# Mutating a minibinder against a Paenibacillus GAF domain-containing protein

The target is a GAF domain-containing protein from Paenibacillus.

Target sequence: MITIKDHIEQVLDSLRARTGSDFSGLLLMDNPDAGLRWNFVSGNRSIRSKQIILRPGQGLPGLVMRLGRRVILDDSIPDIRKLRFDNPIMLAENLHAVAVIPILKERDILGLLMIGSRKPTLYSSQLIEMIEQEAEMLSPVIEGLKSGPISSR

Starting binder sequence: NEEEEEEELKELVKELQDIFQETIDEVEEDFDFDKNSKSQLKKILAQFLKESKKAKNPDALIKLFLEKLPLVQRLINKYEKEQEEDDQ

Structure prediction before any mutation:
Amino acid sequence: MITIKDHIEQVLDSLRARTGSDFSGLLLMDNPDAGLRWNFVSGNRSIRSKQIILRPGQGLPGLVMRLGRRVILDDSIPDIRKLRFDNPIMLAENLHAVAVIPILKERDILGLLMIGSRKPTLYSSQLIEMIEQEAEMLSPVIEGLKSGPISSR
Amino acid sequence: NEEEEEEELKELVKELQDIFQETIDEVEEDFDFDKNSKSQLKKILAQFLKESKKAKNPDALIKLFLEKLPLVQRLINKYEKEQEEDDQ
Repeated sequence: MITIKDHIEQVLDSLRARTGSDFSGLLLMDNPDAGLRWNFVSGNRSIRSKQIILRPGQGLPGLVMRLGRRVILDDSIPDIRKLRFDNPIMLAENLHAVAVIPILKERDILGLLMIGSRKPTLYSSQLIEMIEQEAEMLSPVIEGLKSGPISSR
Repeated sequence: NEEEEEEELKELVKELQDIFQETIDEVEEDFDFDKNSKSQLKKILAQFLKESKKAKNPDALIKLFLEKLPLVQRLINKYEKEQEEDDQ
């Protein structure tokens, strides 16, 4: 039986490959008072990517959480390079473009799913829809992490 | 439906206008800008408030918000450069 964490790692690896992305990550909303971090990452070049702690409301993840809507930072935006200043994961991983999608259950945000590219990129609506479908499939998986072994019965 | 989508867009406009206003207020509190730079901040805010009402969908609105942030950052960079010159 594969663990829930192993499954999440496989999803991130697969998503990165299917989207042609250099990086993918999952941020969980399980303990916001202790700070937020990218709990799972794939394609990272730095061990620091999982060590970055974000304040609530900080940067691109904070914007997504406040809006409850996807945020796309790609080459359709003039001066995109200037927008990395408050998103440490983009700096740590040398990401040029990212798409950050909320993982929702009803009105609650369970986490954030991200892909990123190290080269100039335009994210198509078909690719964004694919990532959103994966975020929907991750919702019950994330809930399984919070519930632990008793709830998995 | 079109009525639900229009209401959701109006709510998003208001939310992003609030975020932008909060950003401007924080920047003005953190940096002691001269009158010219304060006037430029007010112009950037006014432009966003006006243009955000014209956005046709949520993605376009969020893109507009993101496009305005470098204009604010430019003023911060100018202030910080001037402080470095004064400290020399």

However plausible they look, the structures and binding effects described here are computed, not measured.

## Trial 1: E8M and F65M

With E8M and F65M in the starting binder, our first template, predicted binding is weaker. Binder Glu8 in helix 1 forms a salt bridge with target Arg69, which the uncharged methionine only grazes. In binder helix 3, Met65 still meets target Leu63, but with a flexible chain in place of a broad ring. Either mutation could account for the loss.

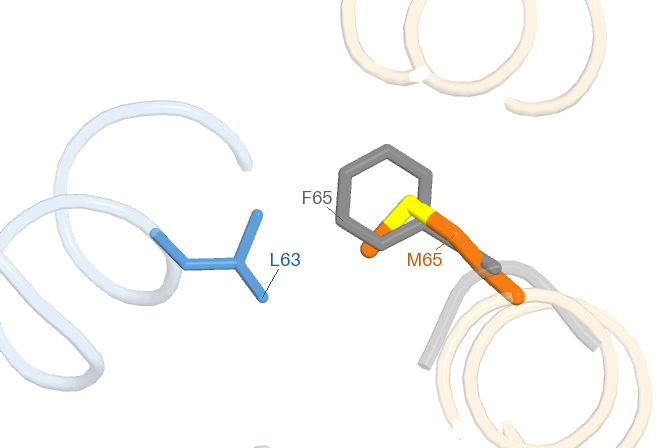
F65M beside target Leu63, with the old side chain in gray, the new one in orange and target residues in blue. Dashes in these pictures mark polar contacts in a single prediction; some don't hold up in repeat predictions, and the text doesn't count them.

## Trial 2: E22D and F65R

E22D with F65R gives a large predicted loss. The variant has no reliable modelled placement, so its contacts are unknown. In the template, binder Glu22 pairs with target Arg66 and binder Phe65 rests against target Leu63. Aspartate shortens the acid's reach, while arginine brings a charge to a hydrophobic contact, plausibly the greater problem.

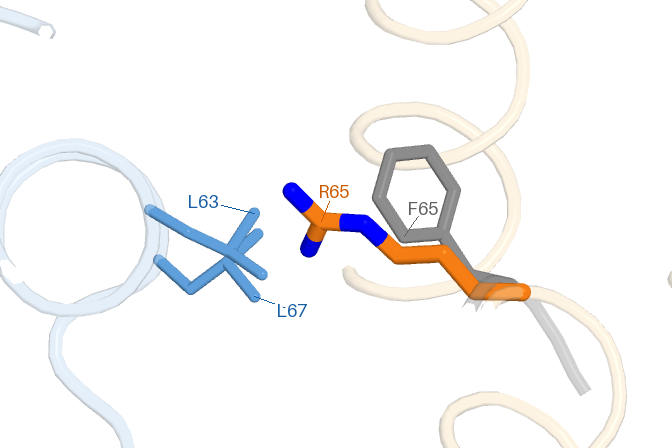
F65R near target Leu63 and Leu67, with the variant overlaid on the template's pose.

## Trial 3: L16Q and E67A

Predicted affinity falls sharply with L16Q and E67A, and how this variant would bind is uncertain. Binder Leu16 normally touches target Leu67, a nonpolar partner that probably suits glutamine's amide poorly. Alanine also removes most of binder Glu67, the side chain that lies against target Pro78.

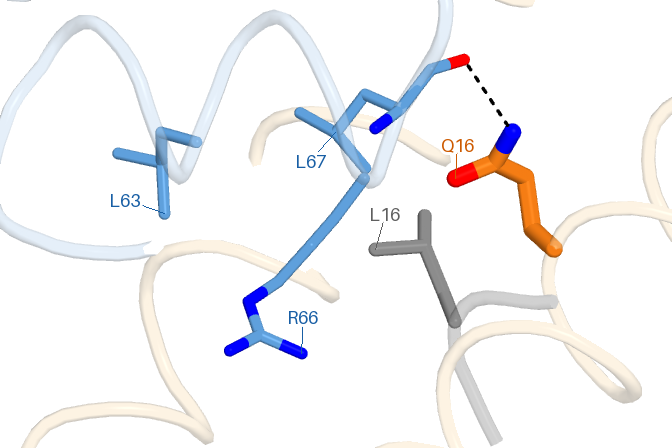
L16Q with target Leu63, Arg66 and Leu67.

## Trial 4: E15F and L66V

The combination of E15F and L66V is expected to reduce affinity. Binder Phe15 touches target Leu67 but gives up glutamate's salt bridge to target Arg66, and binder Glu22 loses its bridge to that arginine too. The shorter binder Val66 contacts target Leu73 and Leu83 instead of Ile77. Binder Lys63 gains a salt bridge to target Asp74, apparently too little compensation.

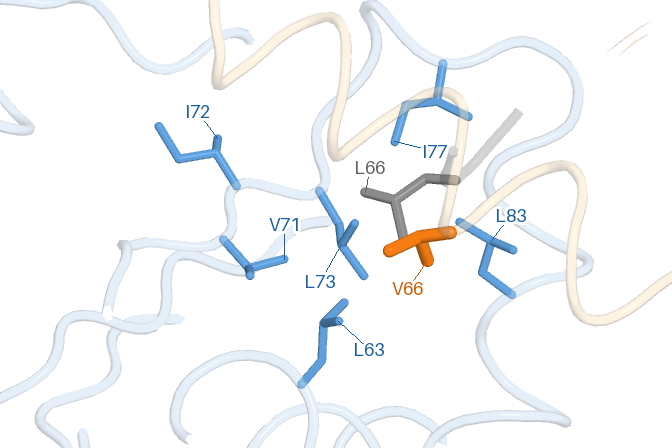
L66V among target Leu63, Val71, Leu73, Ile77 and Leu83.

## Trial 5: K63N and E67W

K63N plus E67W is predicted to be strongly deleterious, leaving no dependable model of the complex. In the template, binder Lys63 lies along target Ser76 and Ile77 and hydrogen-bonds to the Ser76 backbone, while binder Glu67 meets target Pro78. Asparagine may be too short to reach this target loop, or tryptophan too bulky to fit beside it.

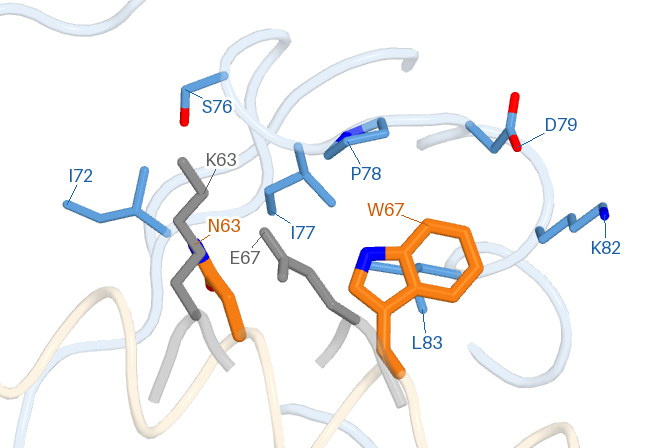
K63N and E67W near target Ser76, Ile77 and Pro78.

## Trial 6: L16Y and I19Y

When L16Y and I19Y are introduced, predicted binding is much weaker. Binder Leu16 and Ile19 sit one helical turn apart, against target Leu67 and Arg66 respectively. Replacing both with large, hydroxyl-bearing rings may crowd that face of helix 1, though the variant's position is too uncertain to confirm it.

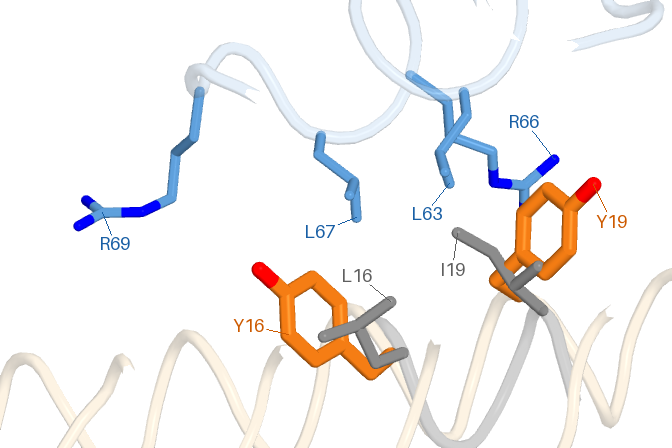
L16Y and I19Y with target Leu63, Arg66, Leu67 and Arg69.

## Trial 7: I19S and E22K

A large predicted loss follows I19S and E22K, with no trustworthy binding arrangement. Both binder positions face target Arg66 in the template. Serine removes the hydrocarbon bulk that isoleucine lays against it, and lysine turns an attractive charge pair into a potentially repulsive one.

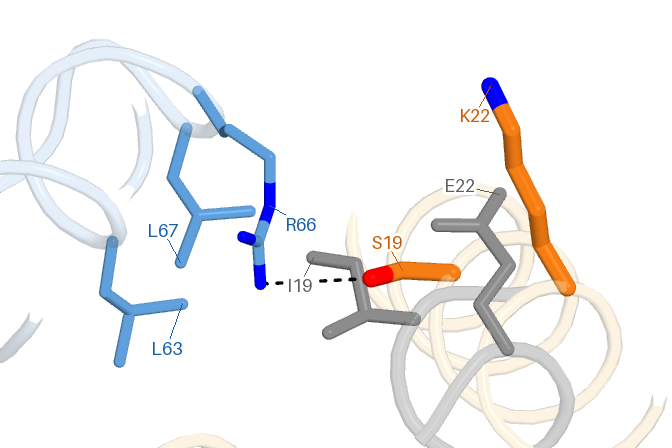
I19S and E22K near target Leu63, Arg66 and Leu67.

## Trial 8: D32G and Q73H

Together, D32G and Q73H are expected to enhance affinity, and this variant becomes the template. Binder Gln73 in helix 3 only brushes target Phe85, whereas His73 hydrogen-bonds to target Asp86. Binder Ile62 also picks up target Arg69. Binder position 32 lies in a loop and has no lasting target contact as either residue. The hydrogen bond is a tempting explanation, but glycine could also help by freeing the loop's backbone.

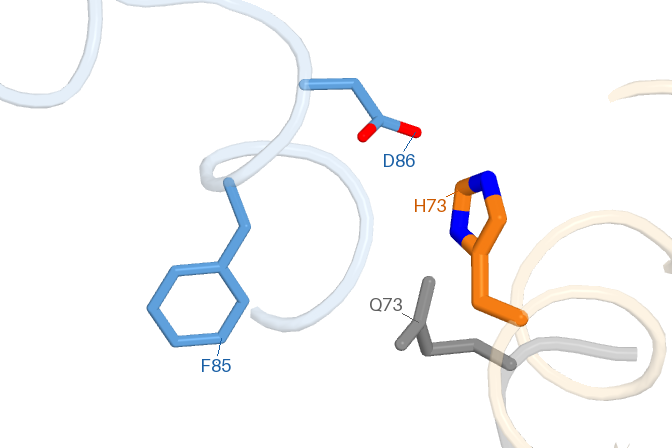
Q73H beside target Phe85 and Asp86.

## Trial 9: I24V and E28I

I24V and E28I make predicted affinity fall steeply. Neither of these helix 1 positions consistently touches the target, before or after. Elsewhere, binder Ile62 loses target Arg69 and binder Pro70 loses target Lys82. The contacts hardly explain so large a drop; an effect on the binder's own fold is possible.

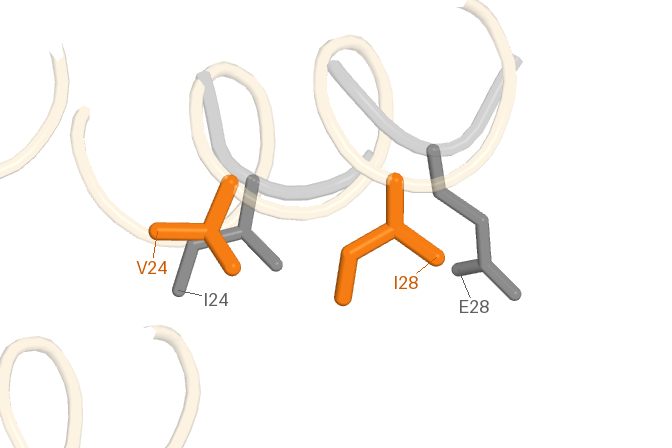
I24V and E28I, with no target residue close enough to be drawn.

## Trial 10: E22D and F65M

Pairing E22D with F65M produces a predicted loss. Binder Asp22 keeps the salt bridge to target Arg66, and binder Met65 stays against target Leu63. However, binder Glu15 loses its bridge to Arg66 and its contact with target Leu67, which binder Ile19 now touches. Keeping the same chemical class may not be enough when a new shape disturbs the neighbors.

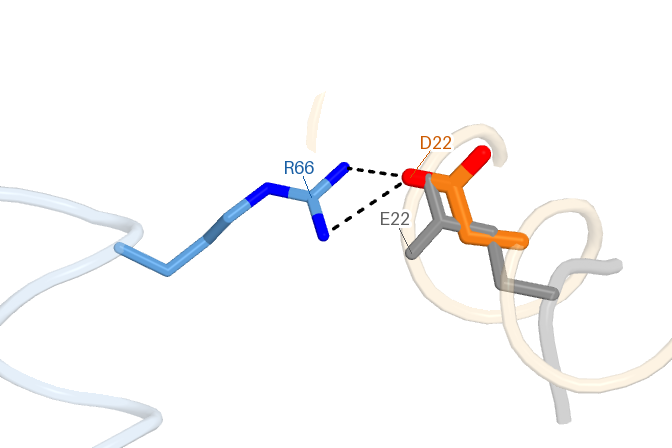
E22D beside target Arg66.

## Trial 11: P70V and N77E

Predicted binding is stronger with P70V and N77E, and both are carried into the new template. Binder Val70 keeps proline's contacts with target Lys82 and Leu83 and adds Asp79. It also restores a backbone NH, which may steady helix 3. Binder Asn77 has no regular partner, but Glu77 lies against target Lys82 and forms a salt bridge with it.

Nearby, binder Arg74 no longer holds its positive charge close to Lys82, binder Leu66 and His73 gain target Leu83, and binder Glu67 moves from target Pro78 to Ile77. Better packing and better charge matching could both contribute.

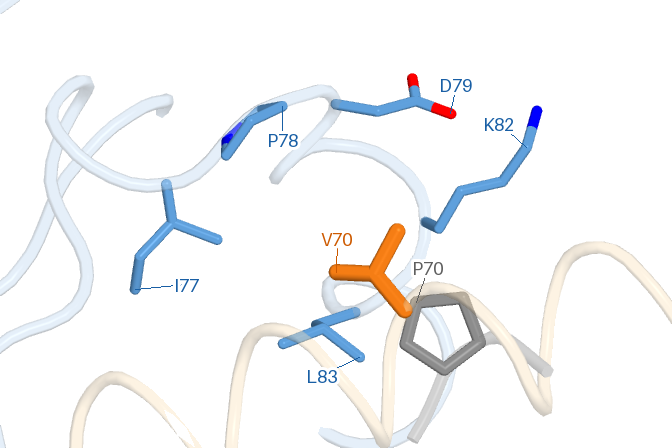
P70V with target Ile77, Pro78, Asp79, Lys82 and Leu83.

## Trial 12: L16F and F65Y

L16F with F65Y is predicted to be deleterious. Binder Phe16 reaches target Leu63 as well as Leu67, and binder Tyr65 remains against Leu63, but binder Glu15 loses its packing contact with target Arg66. The added ring may shift helix 1, or tyrosine's hydroxyl may be poorly suited to the leucine surface.

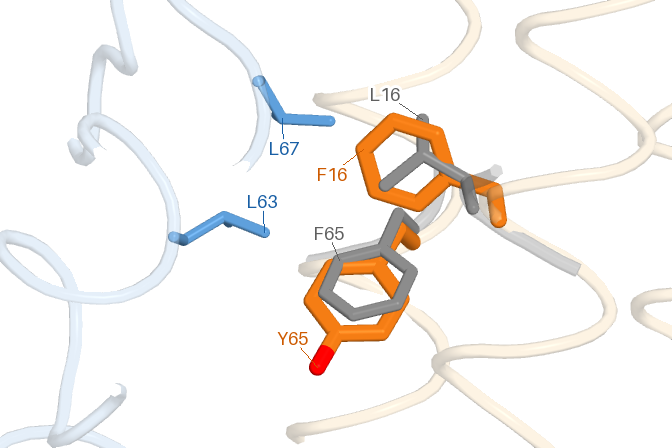
L16F and F65Y with target Leu63 and Leu67.

## Trial 13: L16N and L66M

Combining L16N and L66M is expected to reduce affinity greatly. Binder Met66 adds target Leu63 and Leu73 to its existing partners, Ile77 and Leu83, although binder Glu67 and His73 lose their respective contacts with those two. Binder Asn16 still touches target Leu67, now with a polar amide. As in trial 3, putting a polar group at this hydrophobic spot is a likely cost.

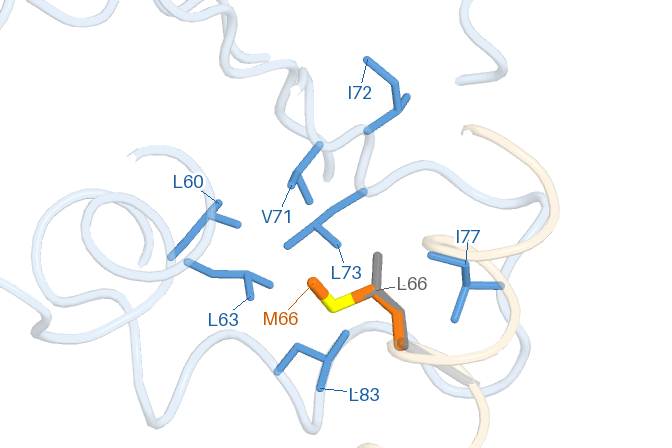
L66M among target Leu63, Leu73, Ile77 and Leu83.

## Trial 14: K63L and L66V

For K63L and L66V, predicted affinity falls. Binder Leu63 retains target Ile77 but not lysine's contact with Ser76. Binder Val66 keeps Ile77 and trades target Leu83 for Leu73, while binder Val70 gains target Ile80. Valine may fill this hydrophobic patch less well than leucine, but here, as in trial 4, its effect is not isolated.

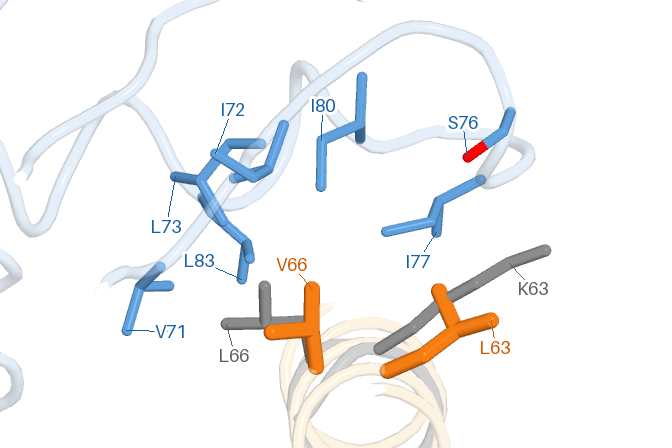
K63L and L66V near target Leu73, Ser76, Ile77 and Leu83.

## Trial 15: H73A and E84A

H73A with E84A is predicted to be roughly neutral, so the template stays. Binder Ala73 touches target Lys82, giving up histidine's contact with Leu83 and hydrogen bond to Asp86. Binder position 84 makes no persistent target contact either way. Unless E84A offsets a loss, that hydrogen bond looks dispensable, a reason not to credit it alone for trial 8.

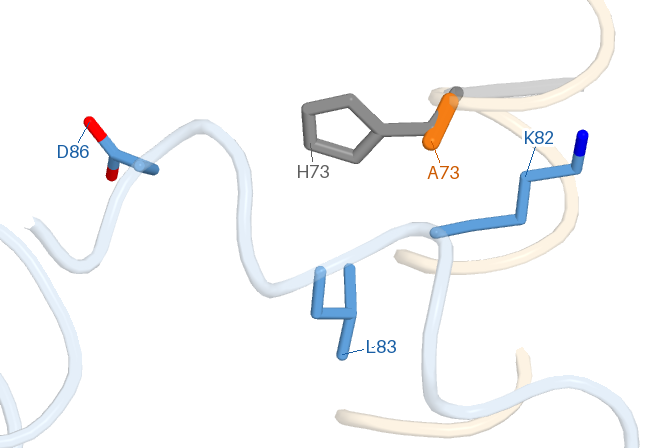
H73A with target Lys82, Leu83 and Asp86.

## Trial 16: I19L and L66F

The result of I19L and L66F is a predicted loss. Binder Leu19 stays against target Arg66. Binder Phe66 spreads onto target Leu63, Val71 and Leu73 while keeping Ile77 and Leu83. Meanwhile, binder Phe65 loses target Leu63, and binder Lys63 and Glu67 lose target Ile77. The larger ring seems to gain its contacts at its neighbors' expense.

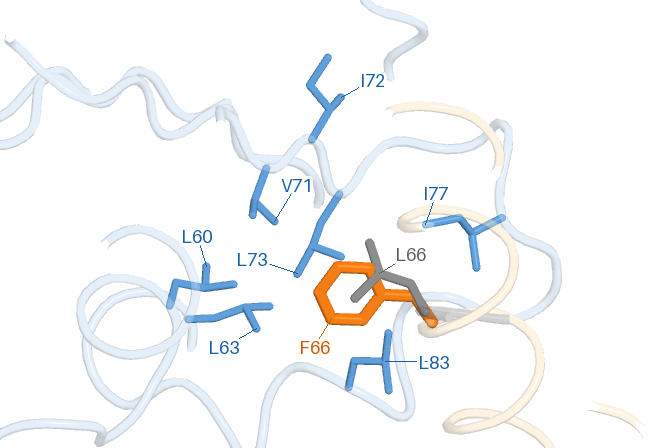
L66F among target Leu63, Val71, Leu73, Ile77 and Leu83.

## Trial 17: D59L and R74K

Predicted binding weakens with D59L and R74K. Binder Asp59 forms a salt bridge with target Arg70, whereas Leu59 finds no stable partner. Binder Lys74 preserves arginine's contacts with target Asp79 and Lys82, including the salt bridge to Asp79. The missing Arg70 bridge is thus the likelier cause, though binder Glu67 also loses target Ile77.

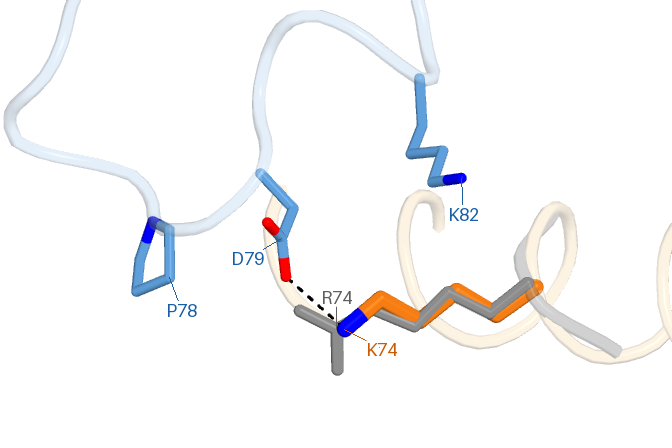
R74K with target Pro78, Asp79 and Lys82.

## Trial 18: E8F and P58K

E8F and P58K are predicted to be highly deleterious. Both binder positions still touch target Arg69, but Phe8 cannot make glutamate's salt bridge, and Lys58 puts a positive charge where proline was neutral. Removing an attraction and adding a possible repulsion at the same arginine would plausibly explain the result.

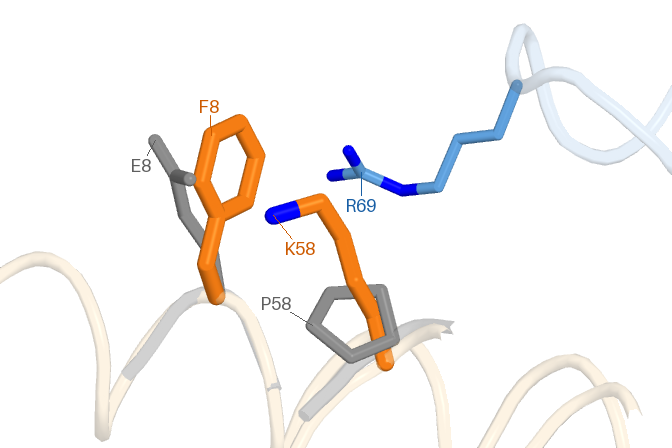
E8F and P58K beside target Arg69.

## What the predictions favor for this target

The best design is the trial 11 template, carrying D32G, P70V, Q73H and N77E. Its predicted binding is much stronger than the starting binder's, and its interface is modelled with confidence.

Final binder sequence: NEEEEEEELKELVKELQDIFQETIDEVEEDFGFDKNSKSQLKKILAQFLKESKKAKNPDALIKLFLEKLVLVHRLIEKYEKEQEEDDQ

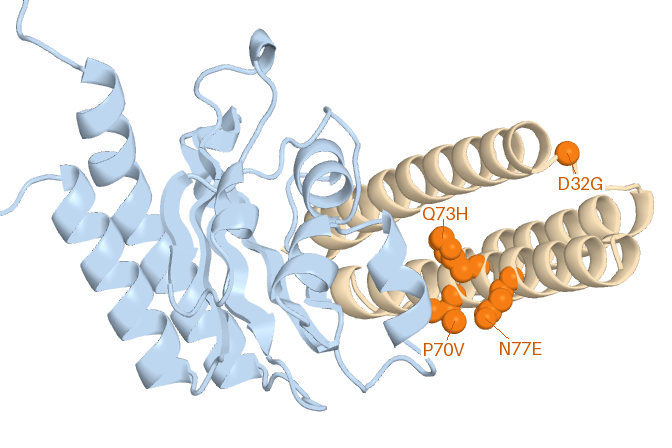
The final complex, with the target in pale blue, the binder in pale orange and side chains that differ from the start as orange spheres.

Since mutations come in pairs, preferences at single positions are inferences. The predictions favor a closely fitted hydrophobic center: binder Leu12, Leu16 and Ile62 against target Leu67, binder Phe65 against target Leu63, and binder Leu66, Leu69 and Val70 over the target's Ile77 and Leu83 patch. Binder Ile19 adds nonpolar bulk beside target Arg66, and the long binder Lys63 and Glu67 side chains follow the target loop around Ile77.

Around that center, they favor complementary charges. Binder Glu8 pairs with target Arg69, Glu15 and Glu22 with target Arg66, Asp59 with target Arg70, and Glu77 with target Lys82. Binder Arg74 supplies a positive partner for target Asp79. Binder position 73 appears more tolerant, accepting histidine or alanine.

The predictions argue against removing those acids, placing lysine near the target's arginines, putting polar groups at binder positions 16 or 65, and enlarging or shrinking binder Leu16 or Leu66. Extra contacts are no guarantee of a predicted gain, and even residues away from the interface, such as binder Ile24 and Glu28, should be changed with care.